Scientist: A phenylalanine juts from one helix of my target, a DUF5069 domain-containing protein from Opitutae, with an arginine one turn away. The binder is a 69-residue minibinder.

Target: MQKLRRPSDKLAGCVWLPRFIDKTRYYLAGTLEPDFVLPYCHPVATDGAFLKHFGIQKQEIIEVIRLSSGSDAPVGEWFQGRSACSANHVEAWNALAPNLGRPGFPVHRGFQFLLKTYYGGDIPDPRVDSVFTVIAFDEGYLEELTPRDSLKSMQ

Starting binder: EEEELSEEEKEEILSRMKIFFKKDFFVLFAVSEEDFSEEDLDDDASDEEILKVFKKVVKYIYKYNEENQ

Predicted starting complex, target first:
Amino acid sequence: MQKLRRPSDKLAGCVWLPRFIDKTRYYLAGTLEPDFVLPYCHPVATDGAFLKHFGIQKQEIIEVIRLSSGSDAPVGEWFQGRSACSANHVEAWNALAPNLGRPGFPVHRGFQFLLKTYYGGDIPDPRVDSVFTVIAFDEGYLEELTPRDSLKSMQ
Amino acid sequence: EEEELSEEEKEEILSRMKIFFKKDFFVLFAVSEEDFSEEDLDDDASDEEILKVFKKVVKYIYKYNEENQ
């Protein structure tokens, strides 16, 4: 399976951006898994919301990533240099995107219906309550974010 | 009538939505069709209302992909 950075990982302070870069690199190499091809940059997918929030043209960010030659730093510098990606806009995205599907946030009702339907009413982990945490659970990341991990600092 | 979804239609809609659910696919805004202009999935939406919205979402996803190949 292709490894993607988790939705909550940050570049230039911005969640989702590392994951978007990973998908773009697979896309440019012609190796992006078929199941990701349809949602990649689709306007109703999370990539589409990300691009729309920051006013980013798909072709521009793909070219920036291509020219980065596998390094995140040039992408992060380009992103931070955009007026539409200032701290205000990043803070707004980081307050919204990780909470998609939760009560009081967009898509909550439809997300909760799908979540219960997909798991047959037996949600395997109570932390699976948002778009980001469904992805993290499905890709094996929730174990790294458990309360136990925060408690191990006691040693 | 077309306002009521058959059990077969419900199963098909759910099958397609489950495929989209985990692959970074998620509808973040209302599909702009005449009878779907806001989040129709408000607090008291019934299962039937949700499935009718999902039918419109699935239609939009594939229509967009066909038009933007």

Colleague: Those are the target's Phe113 and Arg109. Every structure and change in binding here is computed, not measured.

Scientist: Take K22R/F26Y. Binder Lys22 bonds with the target's Tyr118 and Asp138, while Phe26 rests on its Val107, Phe111 and Val131. I need something at least as good as the start. Does this mutant qualify?

Colleague: Yes, it is predicted to roughly match it. Arginine keeps the hydrogen bond and salt bridge, and tyrosine loses only Phe111. With no gain, the starting design stays.

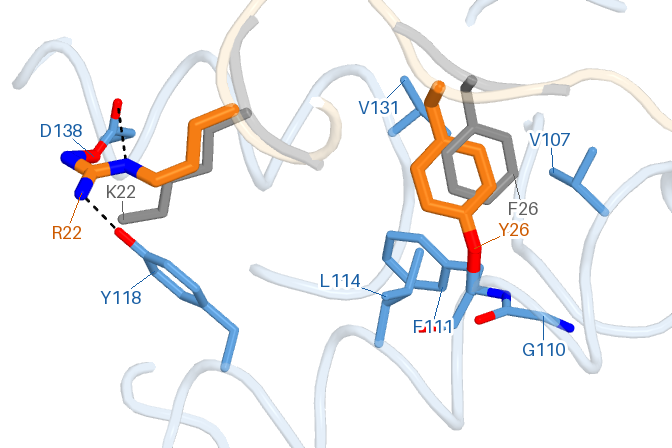
K22R/F26Y near target Val107, Phe111, Tyr118 and Asp138, with old side chains gray, new ones orange and target residues blue. Here and below, any dashes link polar atoms that lie close in one sampled model; some don't hold up in repeat predictions, and the text doesn't count them.

Scientist: Binder loop residues Glu39 and Asp42 only graze the target's Val107 and Arg109, respectively. Is E39D/D42S likely to strengthen binding?

Colleague: No, it is probably neutral. Asp39 has no lasting contact and Ser42 still skims Arg109, so both seem peripheral. Neither is kept.

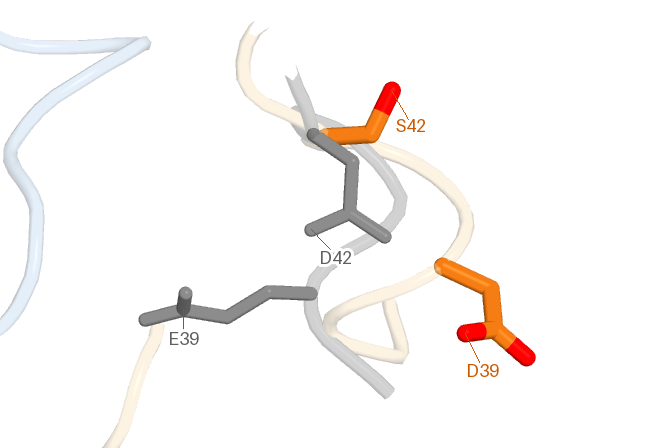
E39D/D42S, with the old binder laid onto the new pose and no target residue near enough to draw.

Scientist: Ala30, in the same loop, has no stable partner. Would A30D hurt the binder's grip?

Colleague: No, the prediction is that it improves it. Aspartate forms a salt bridge with the target's Lys52, which plausibly gives the loop another anchor, though other contacts shift too. This becomes the best design so far.

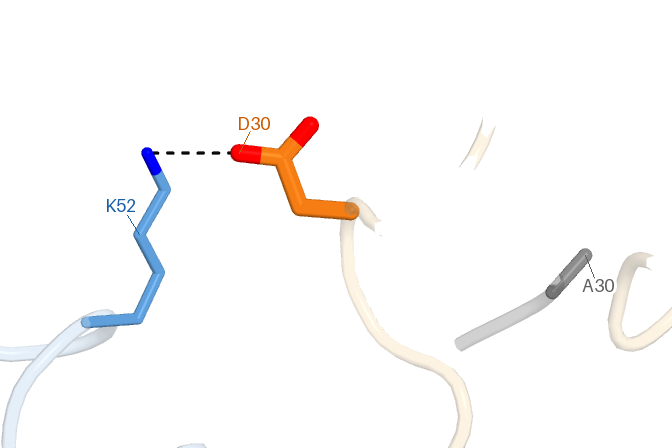
A30D and target Lys52, with the old binder laid onto the new pose.

Scientist: Leu14, in the binder's first helix, lies against target Thr117, and its backbone bonds to Tyr118. What happens with L14A?

Colleague: Binding probably deteriorates. Alanine hardly reaches Thr117, and the backbone bond goes, as does the distant Asp30 salt bridge. A methyl group seems too small here, so Leu14 stays.

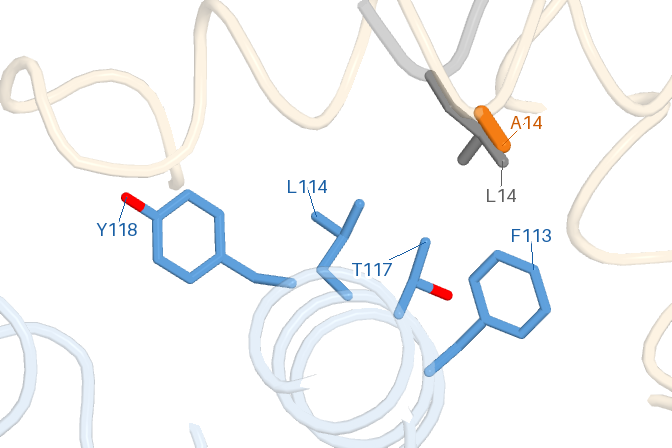
L14A beside target Phe113, Leu114, Thr117 and Tyr118.

Scientist: Binder Val27 pairs its backbone with target Val44 and touches Ala49 and Leu100. Leu51, in the second helix, meets target Phe113. Does V27A/L51E at least equal the best design so far?

Colleague: No, it is predicted to fall short and is dropped. Ala27 shifts to the target's Ala45 and Thr46, losing the backbone pairing, while Glu51 still meets Phe113. I suspect the lost valine, but the mutations aren't separated.

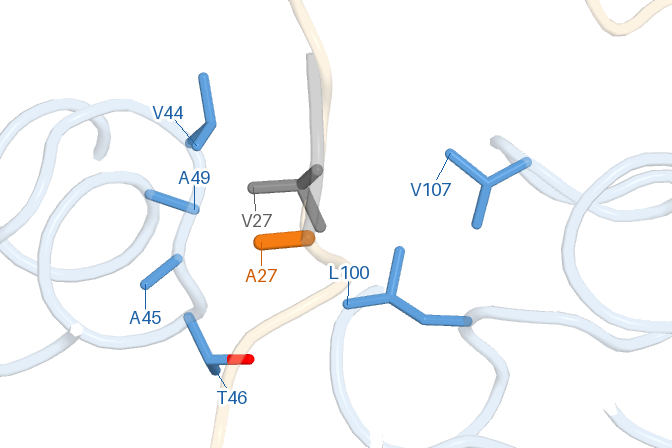
V27A among target Val44, Ala45, Thr46, Ala49 and Leu100.

Scientist: Binder Asp24 forms a salt bridge with target Lys23 and hydrogen bonds around Thr46. Phe54, in the second helix, covers target Gly110, Phe113 and Leu114. Is D24Y/F54N likely to bind more tightly?

Colleague: No, it probably binds far more weakly, and it is discarded. The prediction yields no trustworthy arrangement, so I can't describe new contacts. Tyrosine removes a charge from a polar network and asparagine replaces a hydrophobic ring; either could be responsible.

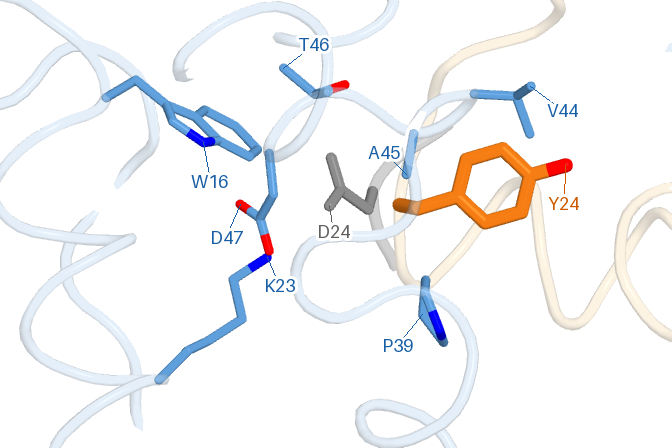
D24Y with target Trp16, Lys23, Thr46 and Asp47.

Scientist: Phe21, in the binder's first helix, nestles among target Phe111, Leu114, Leu115, Tyr118 and Val134. Loop residue Val31 touches target Val44. Would F21G/V31I loosen the grip?

Colleague: Yes, I'd expect weaker binding. Gly21 offers just a backbone bond to Tyr118, and Ile31 only brushes Val44. The emptied hydrophobic pocket is the likeliest cause, though not an isolated one. Both are left behind.

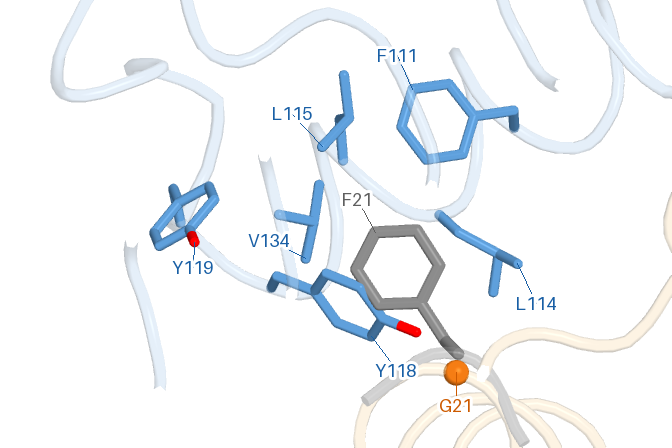
F21G with target Phe111, Leu114, Leu115, Tyr118 and Val134.

Scientist: The binder's Asp47, in its second helix, pairs with target Arg109 and touches Phe113. What does D47G do?

Colleague: Binding probably worsens, so the aspartate stays. Glycine loses the salt bridge and scarcely meets Phe113. Binder Asp43 picks up Arg109, apparently without compensating, and glycine may also destabilize the helix.

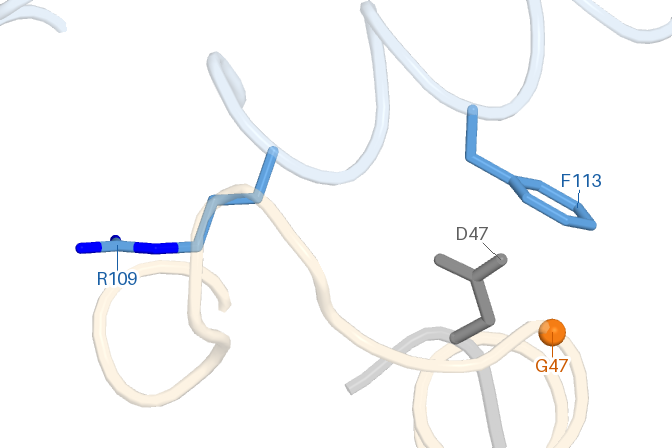
D47G beside target Arg109 and Phe113.

Scientist: Binder Phe25 now lies against target Val107, Phe111, Leu114 and Val131, with its backbone paired to Thr46. Leu41, also in the loop, skims target Arg109 and Gly110. Does F25G/L41F clear the bar?

Colleague: Yes, and it is predicted to surpass it, so both carry forward. Gly25 only grazes the target's Val44 to Thr46, Phe41 settles on Gly110, and binder Phe20 gains Val44. Glycine may let the loop relax, and a flat ring suits a surface with no side chain. Still, the contacts don't readily explain why losing Phe25 is affordable, and neither mutation earns sole credit.

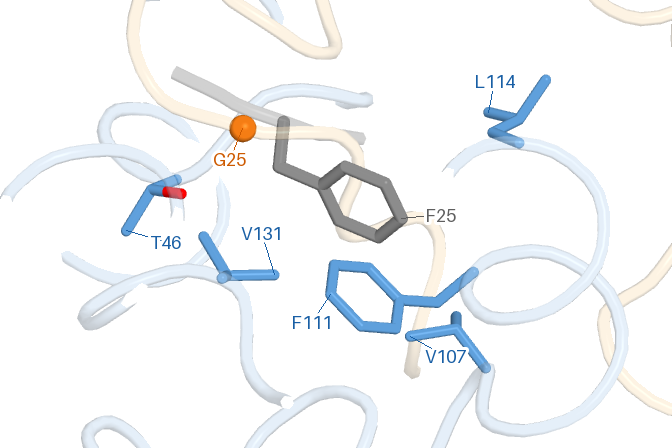
F25G with target Thr46, Val107, Phe111, Leu114 and Val131.

Scientist: Arg16, in the binder's first helix, holds no steady contact, and Leu51 still meets target Phe113. Is R16V/L51E likely to strengthen binding?

Colleague: Yes, likely, making it the best design so far. Val16 just reaches target Leu38, and Glu51 keeps Phe113. The contacts explain little, although a more negative binder may suit the target's nearby Arg109 and Lys116. Since L51E can be tolerated, V27A looks more responsible for the earlier setback.

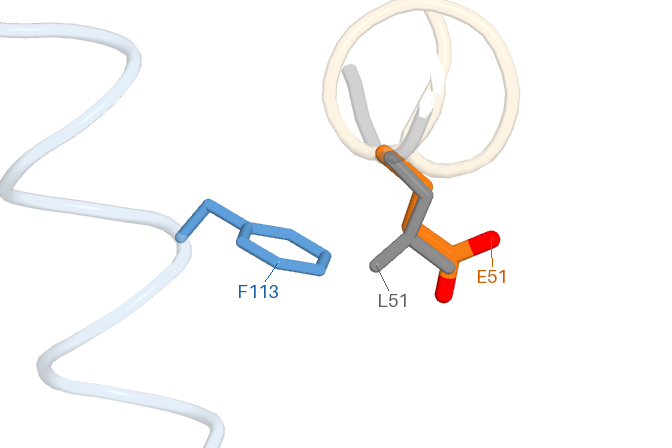
L51E beside target Phe113.

Scientist: Binder Asp47 now bridges target Arg109 and Lys116 while touching Phe113. Would D47W hurt?

Colleague: Yes, predicted binding weakens greatly, and it isn't kept. Tryptophan lies against the target's Arg109, Gln112 and Phe113 but makes neither salt bridge. Together with the glycine result, that suggests this position needs charge more than bulk.

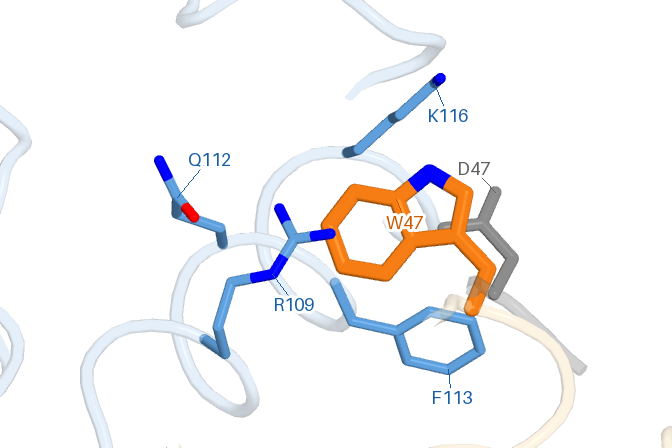
D47W with target Arg109, Gln112, Phe113 and Lys116.

Scientist: Met17, in the binder's first helix, touches target Leu114, and the binder's loop residue Ala45 bonds through its backbone to target Arg109. What happens with M17I/A45K?

Colleague: Binding probably declines, so neither stays. Both contacts survive, leaving the cause unclear. Branched isoleucine may fit less well, or lysine may be unwelcome beside a positive arginine.

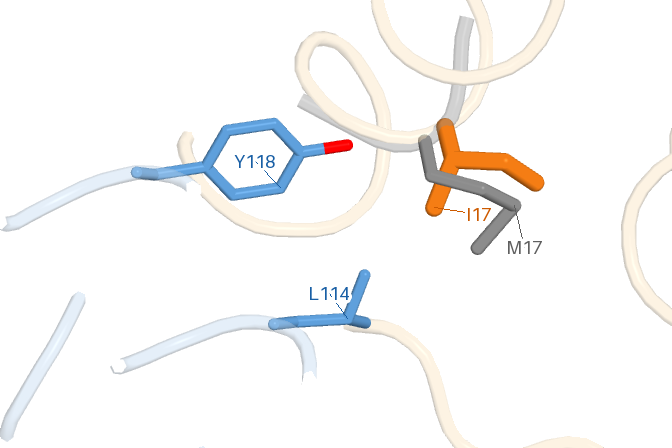
M17I near target Leu114 and Tyr118.

Scientist: Binder Leu14 still meets target Thr117 and Tyr118, and Phe26 now covers target Val107, Gly110, Phe111 and Leu114. Is L14F/F26Y at least as good as the best design so far?

Colleague: No, it is expected to fall short, and is set aside. Phe14 trades Thr117 for Phe113 and Leu114, while Tyr26 loses Gly110 and Phe111. F26Y appeared earlier in a neutral mutant, so Phe14 may be too bulky, but the loop has changed since then.

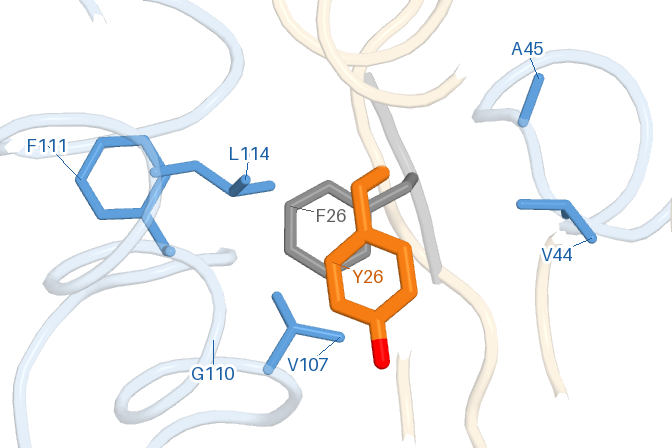
F26Y with target Val107, Gly110, Phe111 and Leu114.

Scientist: The binder's loop residue Glu33 has no regular partner, and Phe54 spans target Gly110, Phe113 and Leu114. Is E33I/F54L likely to help?

Colleague: No, it probably weakens binding and goes no further. Ile33 only brushes target Val44, and Leu54 keeps just Phe113. Binder Phe26 also slips off Gly110 and Phe111, so the ring at 54 may support neighboring packing.

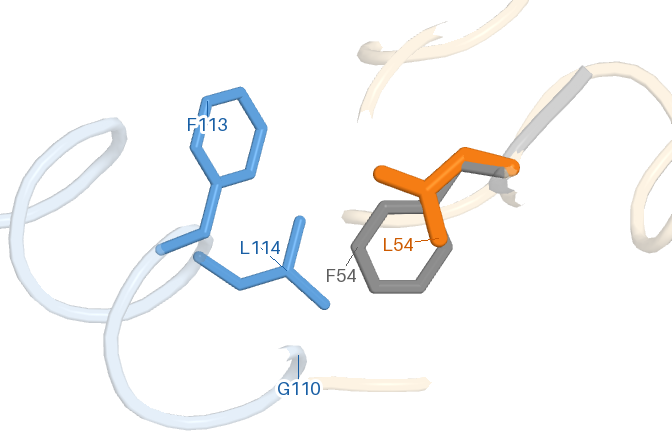
F54L beside target Gly110, Phe113 and Leu114.

Scientist: Phe20, in the binder's first helix, fits among target Leu38, Pro39, His42, Val44 and Ala45. Would F20L cost any grip?

Colleague: Yes, the modelled binding is weaker, so Phe20 remains. Leucine makes only glancing contact with Leu38, Pro39 and Val44. As a lone mutation, it suggests this hollow needs the ring's breadth as well as its hydrophobicity.

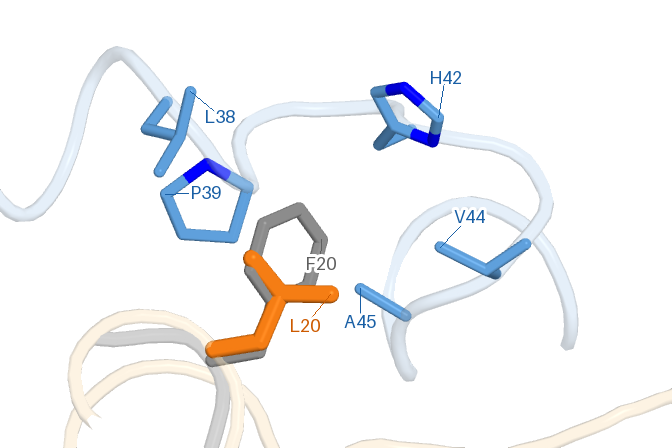
F20L among target Leu38, Pro39, His42, Val44 and Ala45.

Scientist: And what happens with A45K/F54L, where binder Ala45 bonds to target Arg109 and Phe54 covers Gly110, Phe113 and Leu114?

Colleague: Binding probably deteriorates, and both are rejected. Lys45 retains the backbone bond, but Leu54 again keeps only Phe113, and binder Phe26 again loses Gly110 and Phe111. That repetition points toward F54L, although A45K also appears only in weaker mutants.

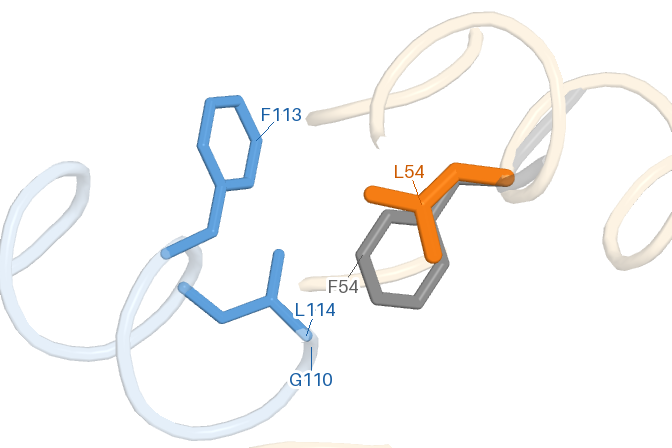
F54L with target Gly110, Phe113 and Leu114.

Scientist: Which design is best overall?

Colleague: The one carrying R16V/F25G/A30D/L41F/L51E. It is predicted to bind far better than the start, with a confidently modelled interface.

Final binder: EEEELSEEEKEEILSVMKIFFKKDGFVLFDVSEEDFSEEDFDDDASDEEIEKVFKKVVKYIYKYNEENQ

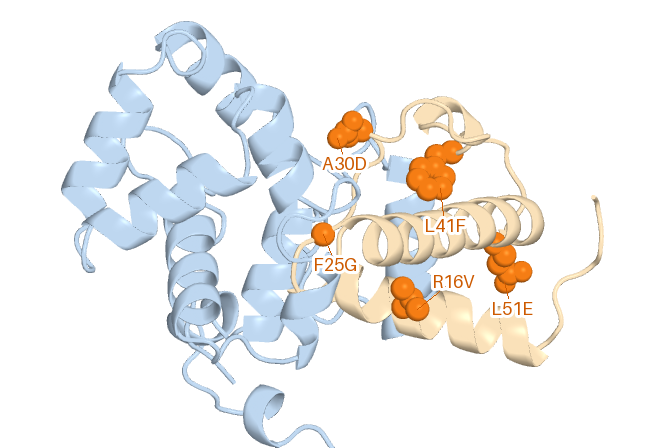
The final complex, with the target pale blue, the binder pale orange and side chains that differ from the start as orange spheres.

Scientist: So what does this target want from a binder?

Colleague: The predictions favor hydrophobic packing bordered by matched charges. Keep the binder's Phe20 by target Leu38 and Pro39, and Leu14 against Thr117. On evidence from paired mutations, also keep Phe21 in the Phe111 pocket, Phe54 across Gly110 to Leu114, and Val27 by Leu100. Gly25 with Phe41 is favored as a pair, as is Val16 with Glu51.

Acidic side chains suit binder position 47, facing target Arg109 and Lys116, position 30, facing Lys52, and probably position 24, facing Lys23. Avoid shrinking the hydrophobic anchors, be wary of lysine at 45, and don't trade the salt bridges at 47 for bulk.